# Designing a minibinder for a bacterial DUF503 domain-containing protein

Target sequence: MTAVGLLTVDLQIPGSRSLKSKRKVVKSIVARLRQRFNVAVAEVDYLDKWQRCLIGVSAVSNDARHVDSQLRKALDSIEGMGLAVILDFEIEIL

Starting binder: SEEEEEEEKYYEIYAKVLLEIAEAILEAGDGDDDDEEFTFFAEMAVRLLIIMRRYRRARKKKKRRKKQ

Here is the predicted structure of the unmutated complex.
């Protein structure tokens, strides 16, 4: 039985003064998440903003508790990187 | 209304399939060229899931406004 989870993280990137600068930070976050977790990751909103992004993270497994655990670890990893400020987040198991 | 709910289920199925494809690419590859293919399918799956969530939430908002 396949479970899918979706984490959305609304991030502020202080001090970014260009789209190039913001995308560099977003790229680093995305790369770390893909390296550490078996998750799908994308920037999904605020693409034209210099200091804001919405990152979507999704996991799939035959165990919904594993999906939830993976997404919470991904959220902790984003916070631990210290590259952005978490404004809000949401985890939904589908 | 039933047709709208059926469409939502198809989008969920498509997202699950895309995520499974992305996982299979990651498991089969070395992490270089396969990373681009993984990224493509993974990003599509995430975007579909967010589109579906926004659609569900817009429907809930519409229901709450009807009898104001």
């Amino acid at each position: 039985m396949t479970a899918v989870g979706l984490l959305t993280v609304d991030l502020q990137i202080p001090g970014s003064r260009s789209l190039k600068s913001k995308r560099k930070v977003v790229k680093s976050i995305v790369a770390r998440l893909r390296q550490r977790f078996n998750v799908a990751v994308a920037e999904v909103d605020y693409l034209d903003k210099w200091q804001r992004c919405l990152i979507g993270v999704s996991a799939v497994s035959n165990d919904a508790r594993h999906v939830d655990s993976q997404l919470r670890k991904a959220l902790d990893s984003i916070e631990g990187m210290g590259l952005a400020v978490i404004l809000d987040f949401e985890i939904e198991i589908l | 209304s039933e047709e709208e709910e059926e469409e939502e289920k198809y989008y969920e199925i498509y997202a699950k399939v895309l995520l499974e494809i992305a996982e299979a690419i990651l498991e089969a590859g070395d992490g270089d060229d396969d990373d681009e293919e993984f990224t493509f399918f993974a990003e599509m799956a995430v975007r579909l899931l967010i589109i579906m969530r926004r659609y569900r939430r817009a429907r809930k908002k519409k229901k709450r406004r009807k009898k104001q």

All structures and outcomes here are computed predictions, and none has been measured.

## The binder's first helix

The starting binder's K16 rests against target V4, while its E12 grazes target L94 and its E23 grazes target N38 and V60. Is it true that E12→T + K16→A + E23→R would impair recognition of the target?

No, predicted recognition improves, and this becomes the current lead. R23 hydrogen-bonds to the backbone of target V60, a plausible source of the gain, though no swap is isolated. A16 only brushes target T2 and V4, and T12 has no lasting contact.

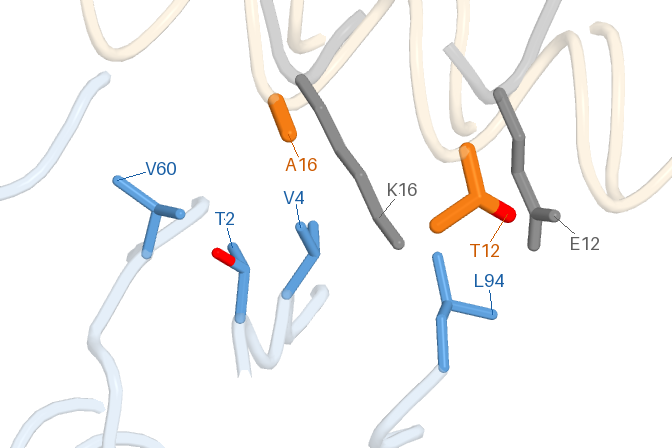
K16→A + E12→T near target T2, V4, V60 and L94, with old side chains gray, new ones orange and target residues blue. Each close-up shows one of several predicted models, with close polar atoms joined by dashes; only those that persist from model to model count as bonds in the text.

Binder E20 skims target V60, and binder L26 has no regular partner. Does E20→L + L26→W sacrifice binding strength?

No, modelled strength improves, and both swaps are kept. L20 settles against target V60, while W26 makes no persistent contact. Leucine probably suits the nonpolar valine better than a charged glutamate does.

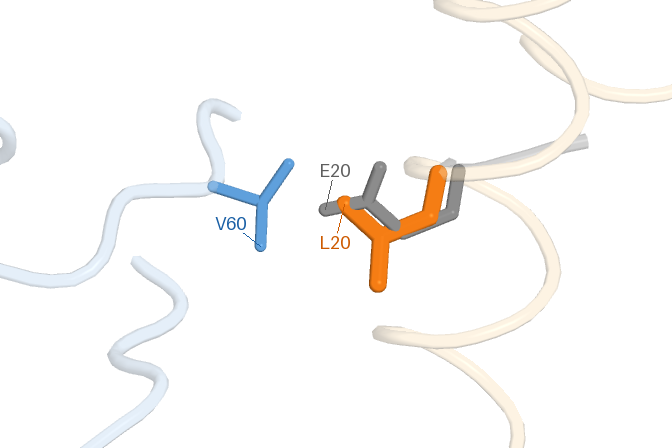
E20→L beside target V60.

## The second helix and the target's strands

Binder R53 hydrogen-bonds to target T8 and forms a salt bridge with target E90. Binder R54 pairs with target D45, and binder T39 grazes target R34. Is T39→A + R53→N + R54→Q a stronger binder than the current lead?

No, it is predicted to be far weaker, with no reliable bound arrangement. Shorter, neutral amides cannot form the arginines' salt bridges, which may explain the loss.

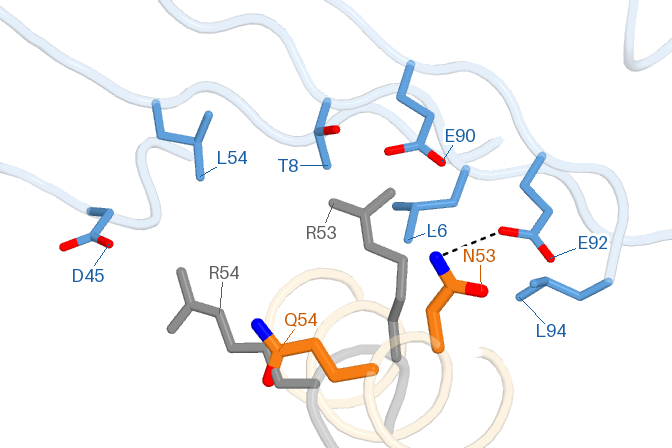
R53→N + R54→Q near target T8, D45 and E90.

Binder V46 lies against target A40, V41, A42 and G56, and binder L49 against target V4, L6 and L94. Binder A16 brushes target T2 and V4. Would A16→L + V46→A + L49→K impair recognition?

Yes, predicted recognition is severely impaired, and the binder cannot be placed with confidence. Alanine probably leaves a gap over the strands, while lysine brings charge into a hydrophobic patch.

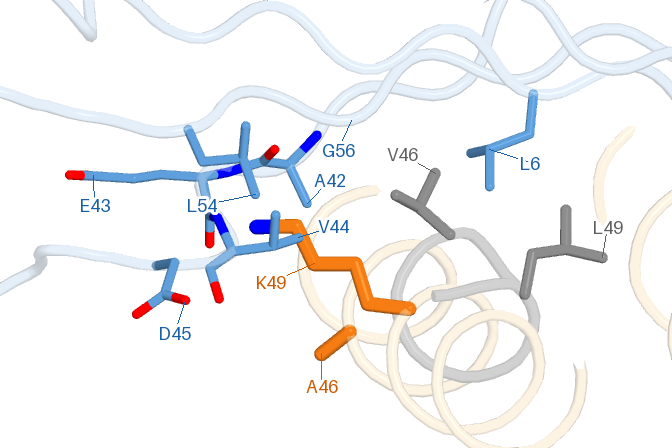
V46→A + L49→K laid onto the lead's pose, near target L6, A42 and G56.

Binder A16 touches the target lightly, while binder R53 and R54 pair with target E90 and D45. Does A16→L + R53→E + R54→I sacrifice binding strength?

Yes, much of the expected strength is lost, and no dependable pose emerges. Glutamate would face the like-charged target E90, and isoleucine cannot form a salt bridge, so poor charge matching is a likely contributor.

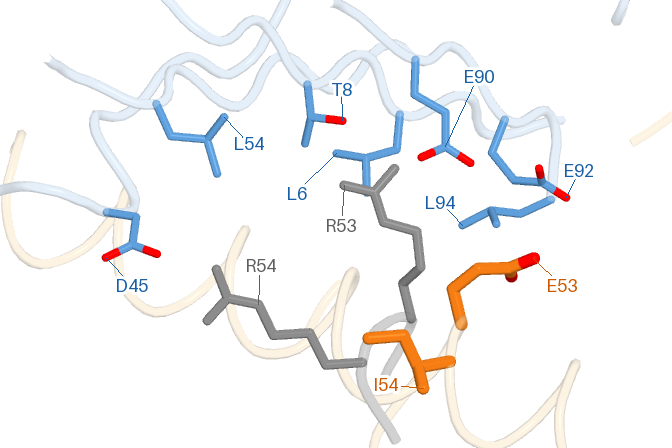
R53→E + R54→I near target D45, E90 and E92.

Binder F38 leans on target R34, and binder A42 on target A40. Binder R47 touches target V44 and hydrogen-bonds to the backbone of target E43. Is F38→L + A42→Y + R47→N stronger than the current lead?

No, it is computed to be much weaker, and its placement is uncertain. Asparagine may be too short to replace arginine's backbone bond, but there are no trustworthy contacts to identify the cause.

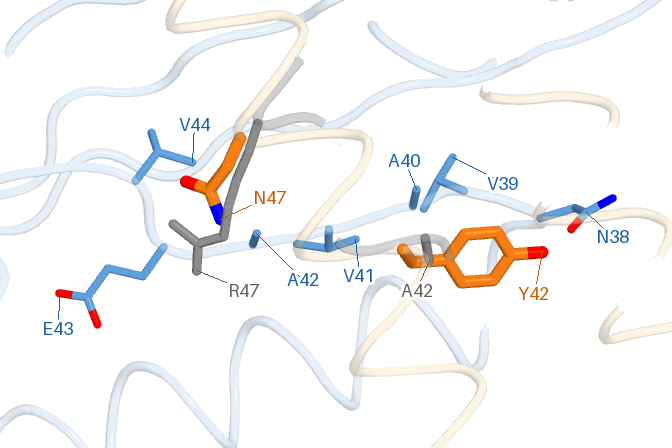
A42→Y + R47→N near target A40, E43 and V44.

## Around target R34, A40 and V60

Binder L20 sits against target V60, whose backbone accepts a hydrogen bond from binder R23. Binder A42 meets target A40. Is it true that L20→W + R23→Q + A42→M would impair recognition?

Yes, modelled recognition is impaired. W20 spreads over target T2, V60 and S61, Q23 touches target N38, and M42 stays on target A40. Binder W26 also gains contacts, but these additions may not repay the loss of arginine's backbone bond.

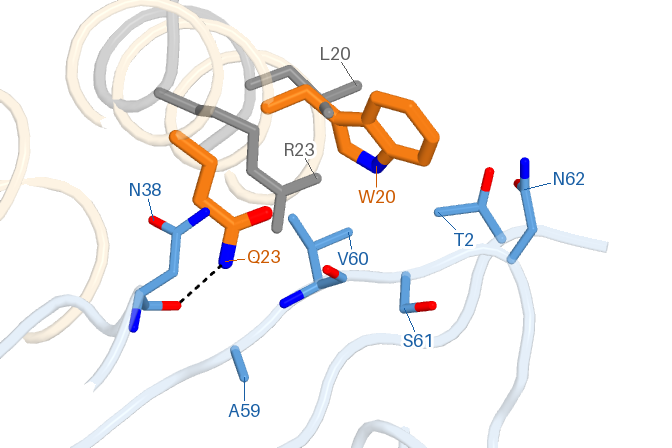
L20→W + R23→Q near target T2, N38, V60 and S61.

Binder L19 nestles among target V4, S58 and V60. Binder R23 bonds to the V60 backbone, and binder R57 pairs with target E90. Does L19→K + R23→S + R57→H sacrifice binding strength?

Yes, predicted strength falls sharply, leaving no convincing pose. Burying lysine's charge is probably costly, and serine and histidine lack arginine's reach and dependable charge.

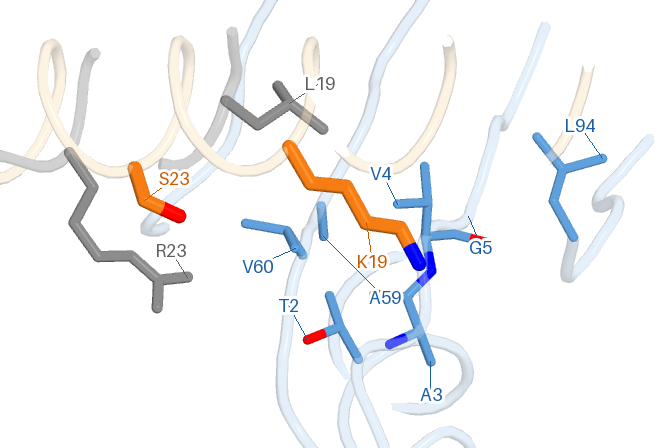
L19→K + R23→S laid onto the lead's pose, near target V4 and V60.

Binder L19 still contacts target V4, S58 and V60. Binder F38 rests on target R34, while G31 in the binder's loop has no steady partner. Is L19→V + G31→K + F38→A stronger than the current lead?

Yes, it is predicted to be stronger and becomes the lead. V19 contacts target A40 and V60, K31 grazes target Q35, and A38 loses contact. Binder A16 takes over from L20 against target V60, and binder R23 moves its backbone bonding to target R34 and F37. The smaller side chains may let the helices settle differently.

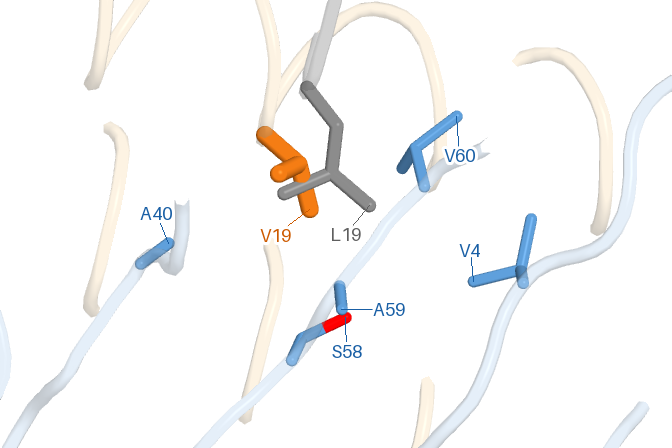
L19→V near target V4, A40, S58 and V60.

Binder A42 touches target A40. Binder R56 pairs with target E92, bonds to the target's I93 backbone and lies on its L94, while binder R57 pairs with target E90 and E92. Would A42→F + R56→K + R57→K impair recognition?

No, predicted recognition stays about level, so the lead is unchanged. F42 contacts target R34 and A40, K57 keeps the bridge to target E90, and K56 only skims its former partners. Added packing may offset the lost polar contacts.

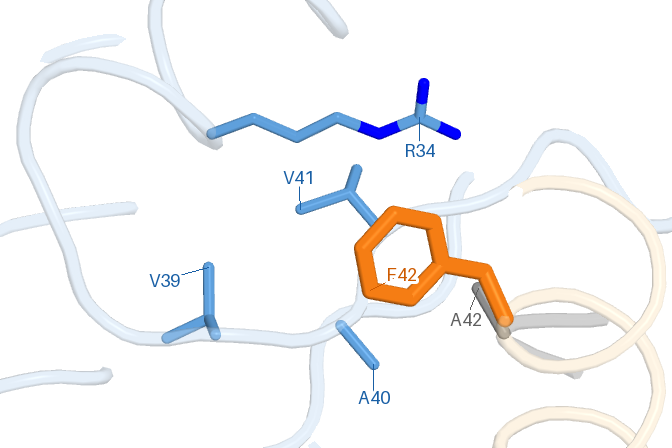
A42→F near target R34 and A40.

Binder R23 now hydrogen-bonds to target N38 and the backbones of target R34, F37 and V39. Binder A16 contacts target V60, and binder D34 pairs with target K27. Does A16→N + R23→L + D34→W sacrifice binding strength?

Yes, computed strength drops steeply. The binder shifts, N16 and L23 lose touch with the target, and W34 lies against target R34. Leucine's side chain cannot hydrogen-bond, so losing arginine's network is a likely contributor.

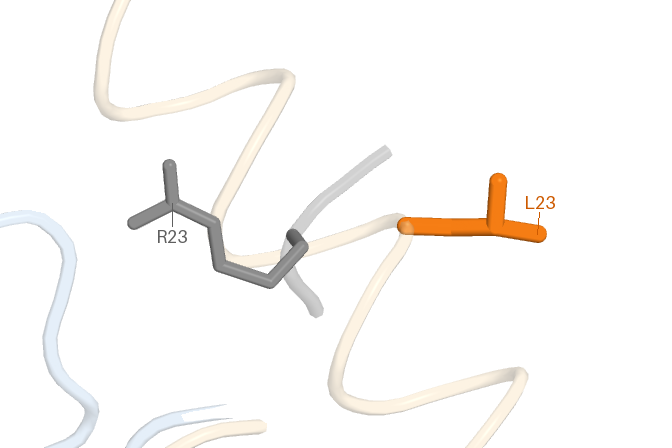
R23→L, with the lead laid onto the variant's pose and no target residue close enough to draw.

Alongside the binder's R23 network, its V19 contacts target A40 and V60, and its R56 engages target E92, I93 and L94. Is V19→L + R23→W + R56→Y stronger than the current lead?

No, it is expected to be far weaker. The pose changes, L19 and W23 make no lasting contact, and Y56 rests on target E92 and L94 without a salt bridge. Leucine served at 19 in earlier leads, so the missing arginines are the likelier cause.

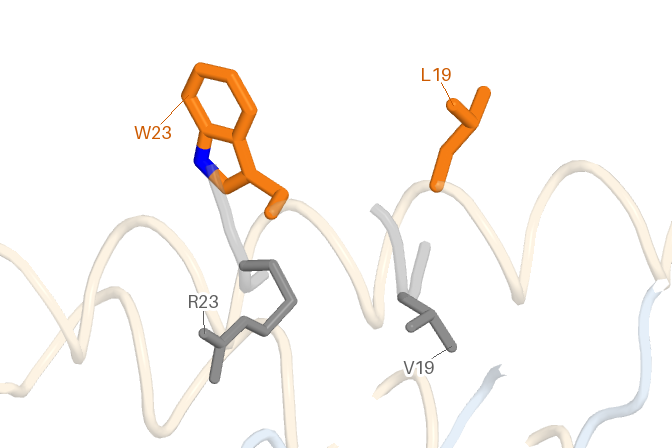
R23→W + V19→L, with the lead laid onto the variant's pose and no target residue within drawing range.

## The sheet and its acidic edge

Binder V46 now contacts target V44 and G56, binder T39 grazes target R34, and binder R57 pairs with target E90 and E92. Is it true that T39→N + V46→I + R57→K would impair recognition?

No, modelled recognition improves, and all three swaps carry forward. I46 covers target V41, A42, V44 and G56, N39 hydrogen-bonds to target R34, and K57 retains target E90. Isoleucine's extra carbon probably fills the space over the sheet better, though the new hydrogen bond may share the credit.

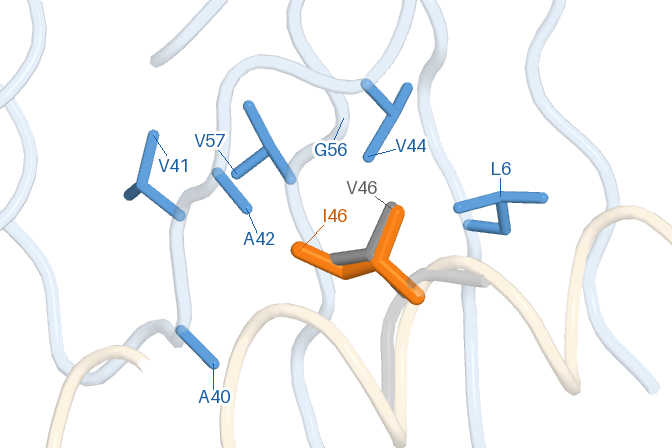
V46→I near target V41, A42, V44 and G56.

Binder R53 lies across target L6 and E92, bonds to target T8 and pairs with target E90. Binder R23 holds its network around target N38, and binder T12 touches target V4. Does T12→V + R23→F + R53→L sacrifice binding strength?

Yes, the predicted loss is large. V12 contacts target V4 and L94, F23 target N38 and V39, and L53 target L6, E92 and L94. Nonpolar contact apparently cannot replace the arginines' hydrogen bonds and charge pairing.

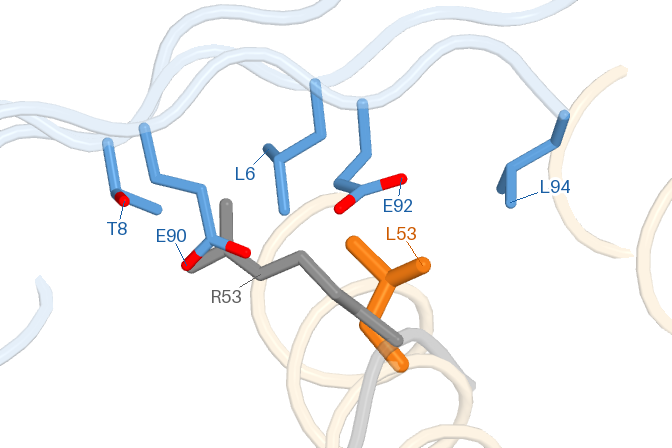
R53→L near target L6, T8, E90, E92 and L94.

## The margins and the V60 patch

Neither V17 nor R54 of the binder steadily touches the target in the current lead. Is V17→D + R54→A a stronger binder?

No, it is predicted to be roughly equivalent and is not adopted. Neither new residue engages the target, which probably explains the tolerance. The earlier bridge between binder R54 and target D45 seems dispensable in this design.

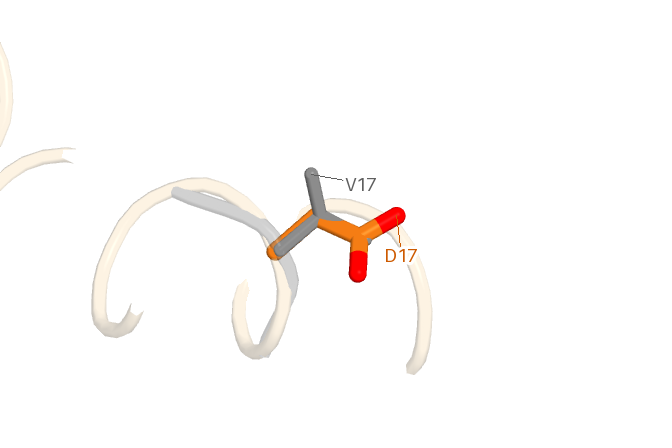
V17→D, with no target residue close enough to draw.

Binder A16 rests on target V60, and binder V19 on target A40 and V60. Binder D33 touches target A31 and pairs with target R34. Would A16→R + V19→Q + D33→Y impair recognition?

Yes, predicted recognition is greatly impaired. R16 hydrogen-bonds to the backbone of target T2 and Q19 to target S58, while Y33 touches target K27 and V30. These gains may not cover the cost of losing the salt bridge and placing polar groups against target V60, which binder L20 no longer packs against.

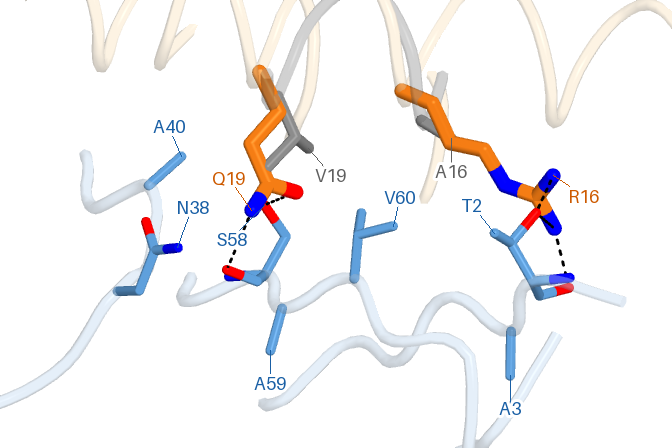
V19→Q + A16→R near target T2, A40, S58 and V60.

## The whole interface

The best design comes from the T39→N + V46→I + R57→K trial. It is predicted to bind far better than the starting binder, with a confidently modelled interface.

Its sequence: SEEEEEEEKYYTIYAAVLVLIARAIWEAGDKDDDDEEANFFAEMAIRLLIIMRRYRKARKKKKRRKKQ

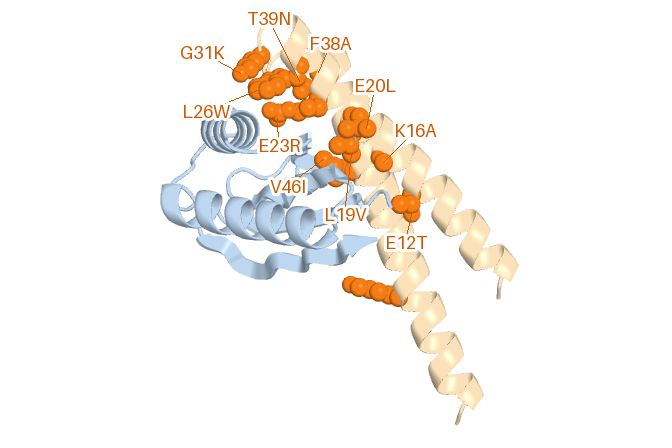
The final complex, with the target pale blue, the binder pale orange and side chains that differ from the start as orange spheres.

The predictions favor a nonpolar core over the target's strands: binder I46 against target V41, A42, V44 and G56, binder L49 against target V4, L6 and L94, and binder I50 against target T8 and V44. Around target V60, they favor the binder's compact A16 and V19 together with L20.

Around that core, they favor arginine at binder 23 for backbone bonds near target N38, and at binder 53 for target T8 and E90. Positive side chains at binder 56 and 57 match target E92 and E90, while binder D33, D34 and N39 complement the target's basic R34 and K27.

The predictions disfavor variants that remove binder R23 or R53 or put polar groups into the core, although those swaps always came with others. Extra contacts alone are no promise of stronger predicted binding.